Side-chain replacements in a nanobody against a LytR/AlgR family response regulator

The target was a LytR/AlgR family response regulator transcription factor from Ruminococcus sp.

Target sequence: MVLENREQGRISVKLRDVTYIESNSHSIIYHFANNKDTIAVRDSIGEIEEAYRKFDFIRVHKKHIVNLKYVFNISRSNETVIFKSGSELPMSRGYKNAVDDALTEYLRRK

Starting nanobody, numbered sequentially along the chain: DVQLVESGGGLVQPGGSLRLSCAASESISSIKLLAWYRQGPGEQRELVAVILSGGGTAYADSVKGRFTISRDNAKNMVYLLMSNLRPEDTAVYYCNRGGKPPWGQGTQVTVSS

Modelled complex:
């Protein structure tokens, strides 16, 4: 896919390399595996959630969408998503059950 | 910048046990995530076990039920108790905070008959 912003222009990236996406004001920030720099674009987190759901992306917070490919596990008690890298993100209480179900189904499938 | 030093590795027979230790240079009580990673020959470093400051733990499927992570905030120590060891557990084991450089030297665990 191609992302575009004022500072970097057009940047070709692979969706499979995105670890998580976050909202910051009216910017959407894409985070990548292997310590690549982030890319910020103007977009809507709700539209991103809908567009990428079929690619195993799931909303975990009002401001965060994660790629299940990179999720190590969750802690329900600590309300935390843990990535295979060892980094972590908060998971909102309202998303806890949906995230748990999605991760269980993802791991059951492979 | 906290330094984490691994120790307790060694040669062990299949089915054996080891306890790895990780000594921190300063207080770990405020560190949100501490973890053990491992890297086998020709492999990428992989996350094995995590412990969160709130006490929650998580494990890789390959070690679940055999490994136990713990932390002792008073001693600034993180431990990995490894039981029922298998040849595929052979690796250099690293202790780290959230996968951030710098990495320690690690401690070698070799499971061989």
């Amino acid at each position: 896919m191609v992302l575009e912003n004022r500072e970097q222009g057009r940047i070709s990236v692979k969706l499979r390399d995105v670890t998580y996406i976050e909202s910051n004001s009216h910017s959407i920030i894409y985070h990548f595996a292997n310590n690549k720099d982030t890319i910020a674009v103007r977009d809507s987190i709700g539209e991103i959630e809908e567009a990428y759901r079929k690619f195993d992306f799931i909303r975990v917070h009002k401001k965060h969408i994660v790629n299940l490919k990179y999720v190590f596990n969750i802690s329900r008690s600590n309300e935390t998503v843990i990535f295979k890298s060892g980094s972590e993100l908060p998971m909102s209480r309202g998303y806890k059950n949906a995230v748990d179900d999605a991760l269980t189904e993802y791991l059951r499938r492979k | 910048d906290v330094q984490l030093v691994e120790s307790g590795g060694g040669l062990v027979q299949p089915g054996g046990s080891l306890r790895l230790s990780c000594a921190a240079s300063e207080s770990i009580s405020s560190i949100k995530l501490l973890a053990w990673y491992r890297q086998g020959p020709g492999e990428q470093r992989e996350l094995v076990a995590v412990i969160l400051s709130g006490g929650g733990t998580a494990y890789a499927d390959s070690v679940k039920g055999r490994f136990t992570i713990s932390r002792d905030n008073a001693k600034n120590m993180v431990y990995l108790l490894m039981s029922n060891l298998r040849p595929e557990d052979t690796a250099v084991y690293y202790c780290n905070r959230g996968g951030k450089p710098p990495w320690g030297q690690g401690t070698q665990v070799t499971v061989s008959s």

All structures and binding changes described here were predicted by a computational model, not observed in experiments.

1. The first mutant combined G54Y, Y59R and G99N, and its predicted binding was much weaker than that of the parent, the starting nanobody. The original residues had only grazed the target, G54 at N78, Y59 at F72 and N73, and G99 at S85. The mutant could not be placed reliably, and the loss could not be traced to any one replacement.

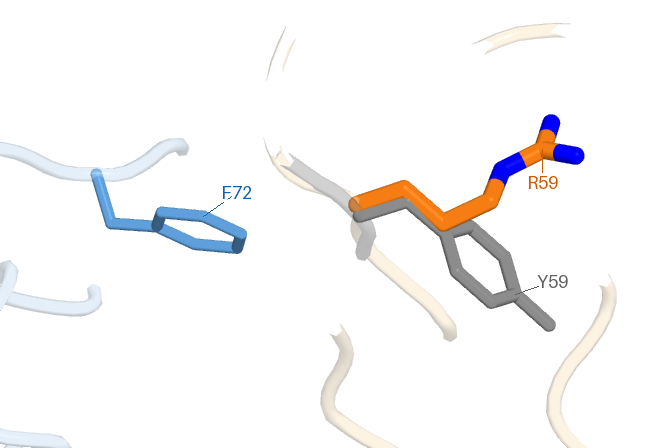
Y59R beside target F72, with the old side chain in gray, the new one in orange and the target in blue. Each close-up shows one of several predicted models, with close polar atoms joined by dashes; the discussion ignores those that don't recur across predictions.

2. G98N, in CDR3, had a negative predicted effect. The glycine had lain lightly against target S85, G86 and S87, and the mutant yielded no dependable complex. There may have been too little room for an asparagine.

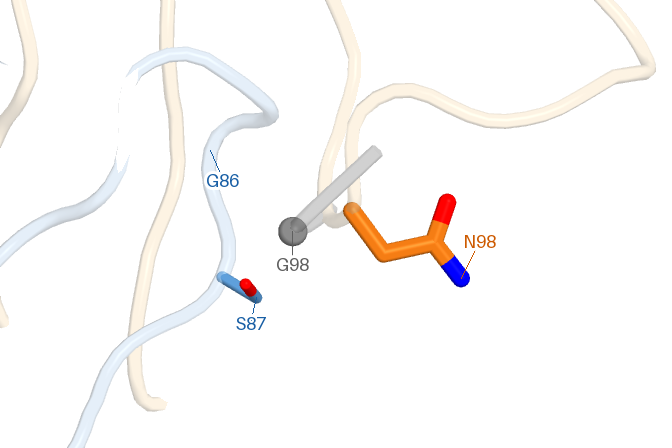
G98N with target G86 and S87.

3. With K32R and G56E together, predicted binding was much stronger, and this mutant became the parent. In CDR1, K32 had rested against target E88, whereas R32 formed a salt bridge with it. In CDR2, a backbone hydrogen bond from G56 to target N78 gave way to hydrogen bonds from E56 to S75, S77 and the backbone of R76 and S77. Glutamate's carboxylate is well suited to accepting bonds from hydroxyls and backbone amides. These gains apparently outweighed some lost packing at binder V50, L52 and A60, although the shares of the two replacements could not be separated.

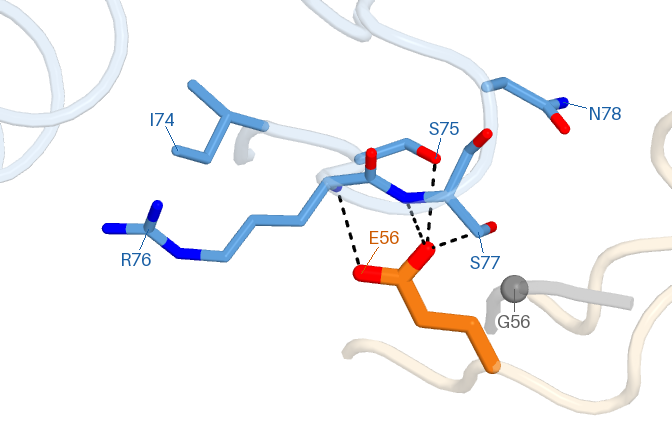
G56E with target residues I74 to N78.

4. A mutant carrying R32I, L33A and E56G was predicted to bind far worse, and no reliable complex emerged. It removed the charge that paired with target E88, shortened the leucine that lay against I82 and E88, and deleted the carboxylate bonded to S75 and S77. Any of these could have contributed.

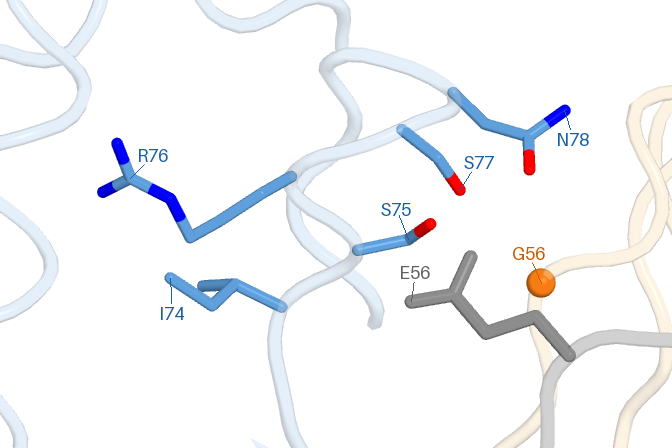
E56G with target residues I74 to N78.

5. L33Y alone made the nanobody much less likely to bind, by the model. The parent's leucine had nestled against target I82 and E88, while the tyrosine mutant found no convincing arrangement. A larger, rigid ring with a polar tip probably did not fit that space.

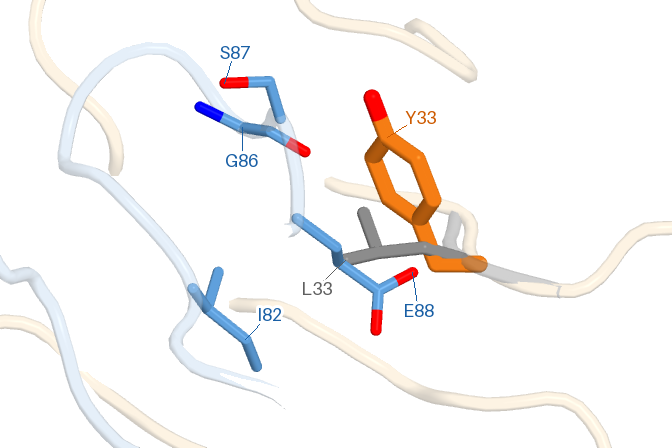
L33Y, laid onto the parent's pose, with target I82, G86, S87 and E88.

6. The predicted effect of R32L with E56K was strongly negative, and the mutant's position on the target was uncertain. Leucine could not preserve the salt bridge to target E88. Lysine, a hydrogen-bond donor, was a poor chemical substitute for the acceptor that had engaged target S75, S77 and the nearby backbone.

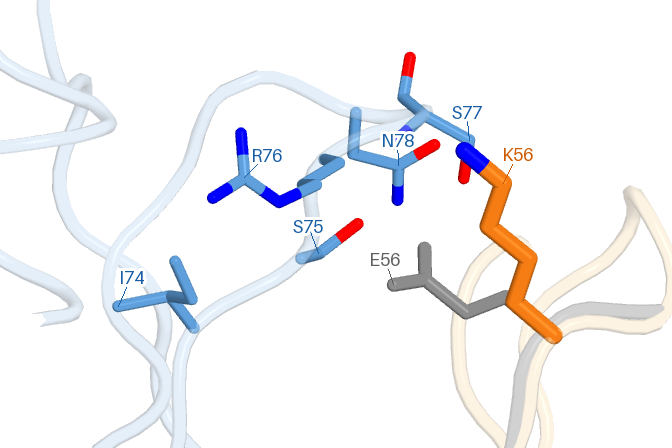
E56K, laid onto the parent's pose, with target residues I74 to N78.

7. Predicted binding was much weaker with G98R. The arginine only brushed target S85 and G86, losing the glycine's faint contact with S87, while binder A58 no longer rested on target F72. These small changes did not fully explain the drop, but the long, charged side chain may have disturbed how the nanobody sat.

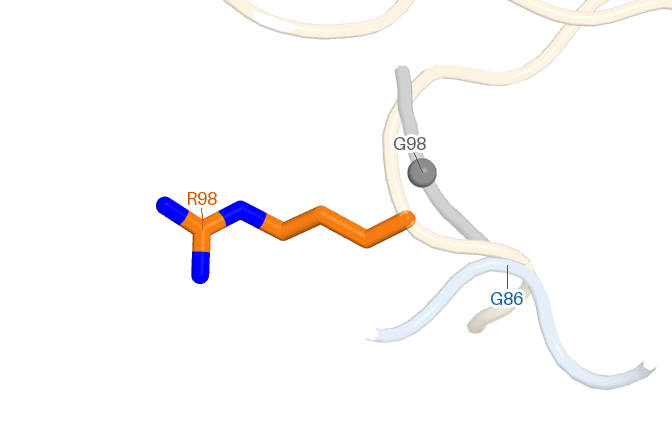
G98R with target G86.

8. The single replacement E56L was predicted to bind far worse than the parent and gave no trustworthy complex. Leucine is close to glutamate in size, but its side chain cannot hydrogen-bond to target S75, S77 or the neighbouring backbone. This suggested that polar chemistry mattered at position 56 and that bulk alone was insufficient.

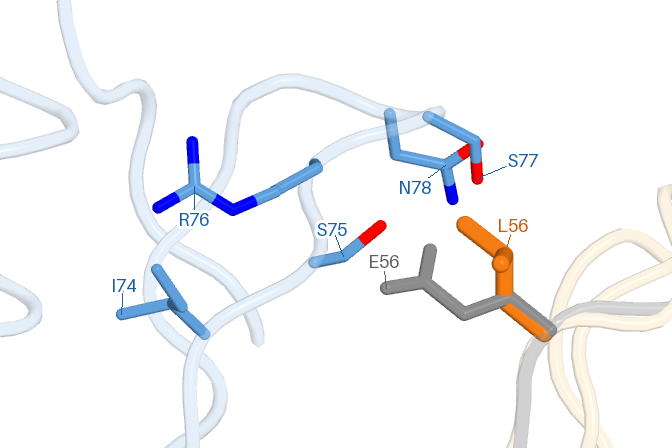
E56L, laid onto the parent's pose, with target residues I74 to N78.

9. L52F, in CDR2, had a positive predicted effect and was carried forward. The leucine had hardly reached target S75, S77, N78 and I82, whereas the phenylalanine lay against S75, N78, T80 and I82. Its broad ring probably covered this shallow surface more fully. Nearby, binder E56 exchanged its bonds to the target backbone for one to N78, and binder L33 lost its packing against target I82.

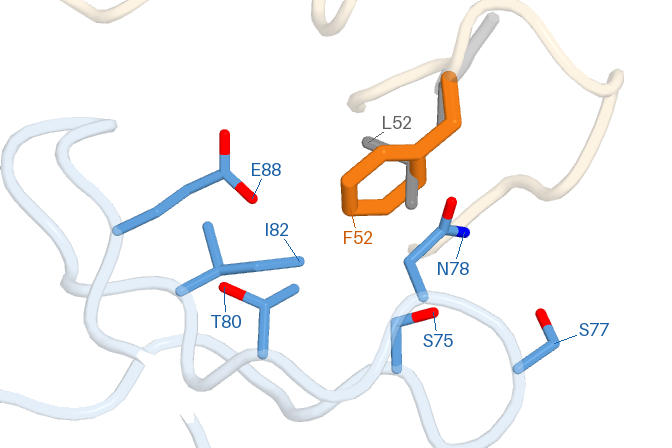
L52F with target S75, S77, N78, T80, I82 and E88.

10. Adding G54N, G55L and P101D made predicted binding stronger, and all three were retained. None of the original residues had held a persistent contact with the target. N54, whose amide can both donate and accept, now hydrogen-bonded to target S77 and N78, while L55 and D101 made no lasting contact. The asparagine offered the most visible explanation, but it was never tested alone.

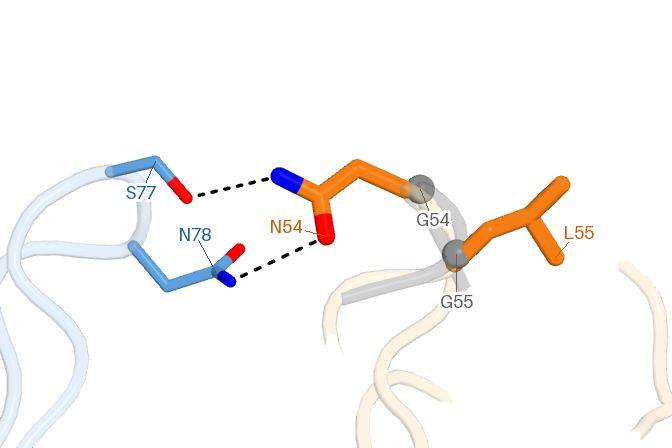
G54N and G55L with target S77 and N78.

11. R32T with L33F left the nanobody much less likely to bind, according to the model. In this parent, R32 had both paired with target E88 and hydrogen-bonded to the backbone of N78, but the short threonine kept no stable contact. F33 touched target I82, G86 and E88, where the leucine had rested only on E88. Elsewhere, binder Y37, L47 and V50 lost their packing against target S85, K84 and F72, respectively. The ring's wider footprint evidently did not compensate for these losses.

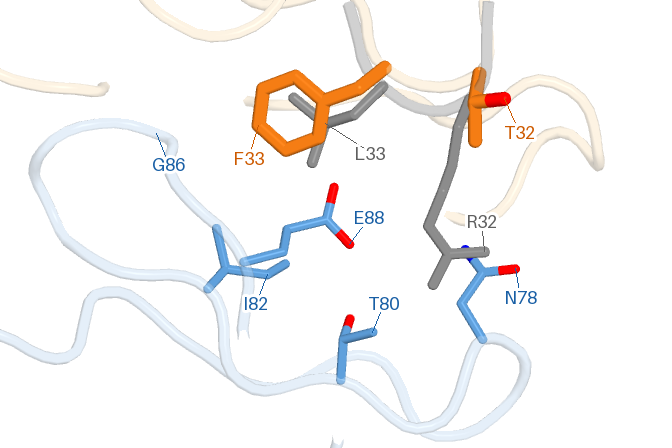
R32T and L33F with target N78, T80, I82, G86 and E88.

12. For V50I, F52I and Y59R together, the predicted effect was strongly negative, with no credible placement on the target. V50 had sat against target F72, F52 had covered S75, N78, T80 and I82, and Y59 had merely skimmed F72. Loss of the ring at 52 was a plausible cause, given the earlier gain from L52F. However, Y59R had also been present in the first mutant, and neither it nor V50I could be excluded.

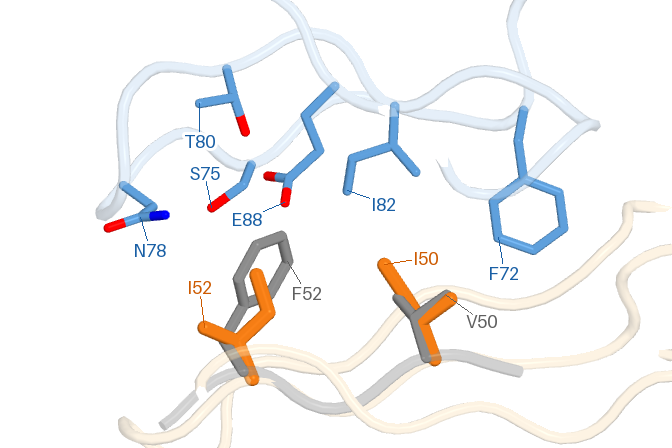
V50I and F52I with target F72, S75, N78, T80, I82 and E88.

13. The A58H mutant was predicted to bind better and became the parent. At this CDR2 position, alanine had simply rested on target N73. Histidine hydrogen-bonded to N73 and lay against N73, S75 and I82, although binder E56 gave up its packing on S75. A compact ring with polar nitrogens appeared to suit this partly polar, partly hydrophobic patch.

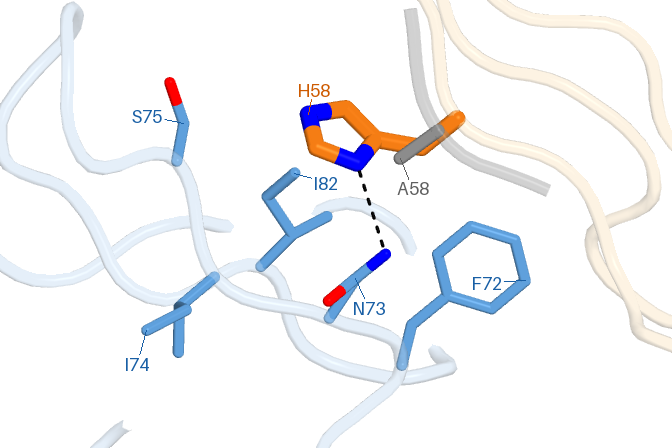
A58H with target F72, N73, I74, S75 and I82.

14. Predicted binding was weaker when F52Y was combined with G99A. The tyrosine kept most of the phenylalanine's packing and added hydrogen bonds to target T80 and E88, while A99, like the glycine, only grazed target S85. However, binder R32 lost its bond to the target's N78 backbone, and binder H58 no longer lay against S75. The new hydroxyl may have unsettled its neighbours, though an effect of G99A remained possible.

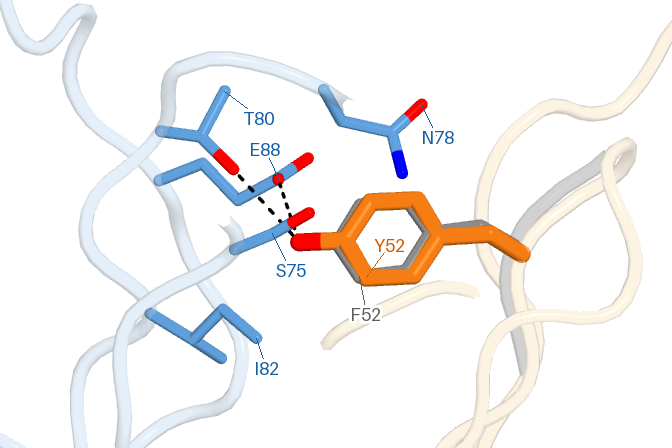
F52Y with target S75, N78, T80, I82 and E88.

15. R32H, V50N and Y59H together had a negative predicted effect. H32 touched target N78 and hydrogen-bonded to E88, but the shorter, usually neutral side chain formed no salt bridge. The polar N50 only brushed target F72 and I82, where valine had sat firmly on F72, and position 59 stayed marginal. Binder E56 and H58 gained contacts, while Y37, L47 and F52 lost packing against target S85, K84 and T80. The missing charge pair and the reduced packing were both plausible causes.

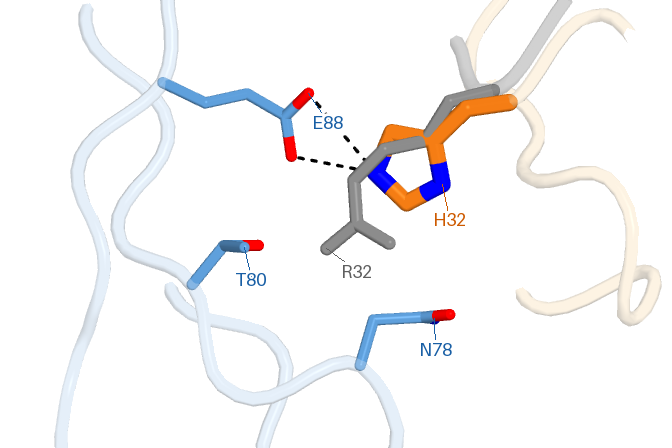
R32H with target N78, T80 and E88.

16. The predicted effect of G98S was neutral, and the parent was kept. Serine made the same light contact with target S85, G86 and S87 as glycine. Together with the asparagine and arginine mutants, this suggested that position 98 tolerated only small side chains.

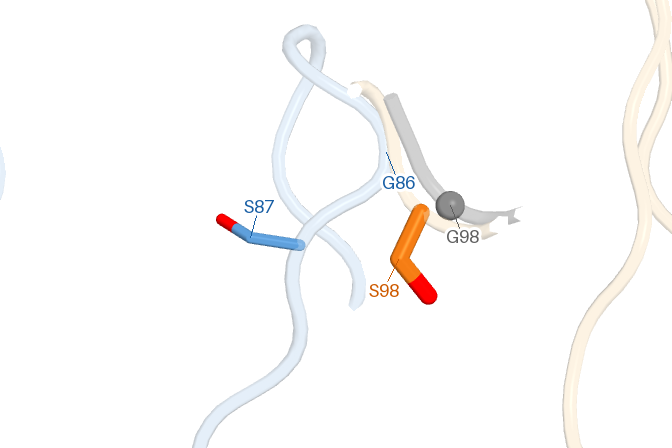
G98S with target G86 and S87.

The best design was the mutant from trial 13, which carried K32R, L52F, G54N, G55L, G56E, A58H and P101D. It was predicted to bind far better than the starting nanobody, with a confidently modelled interface.

Final sequence: DVQLVESGGGLVQPGGSLRLSCAASESISSIRLLAWYRQGPGEQRELVAVIFSNLETHYADSVKGRFTISRDNAKNMVYLLMSNLRPEDTAVYYCNRGGKDPWGQGTQVTVSS

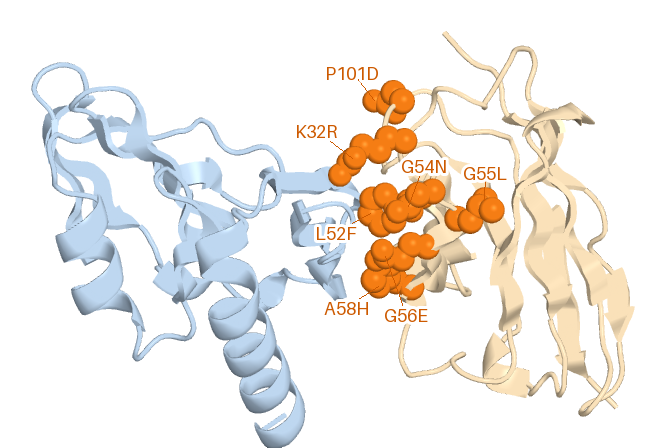
The final complex, with the target in pale blue, the binder in pale orange and the side chains that differ from the start as orange spheres.

Overall, the predictions favored a binder that combined a charge pair, polar contacts and close-fitting rings. At position 32 they favored arginine, long and positive enough to engage both target E88 and the N78 backbone. Target S75, S77 and N78 were best met by glutamate at 56, with asparagine at 54 as probable support. Phenylalanine at 52 covered the surface around target T80 and I82, and histidine at 58 supplied both packing and a hydrogen bond at N73. Around these, binder L47, V50 and A60 lay against target F72, L47 also met K84, L33 rested on E88, and Y37 bonded to the S85 backbone.

The predictions argued most directly against leucine at 56, tyrosine at 33 and the larger asparagine or arginine at 98. Replacing R32, V50 or F52 in this design was also disfavored, although that evidence came only from combined replacements. New contacts did not ensure stronger predicted binding, particularly when neighbouring residues lost theirs.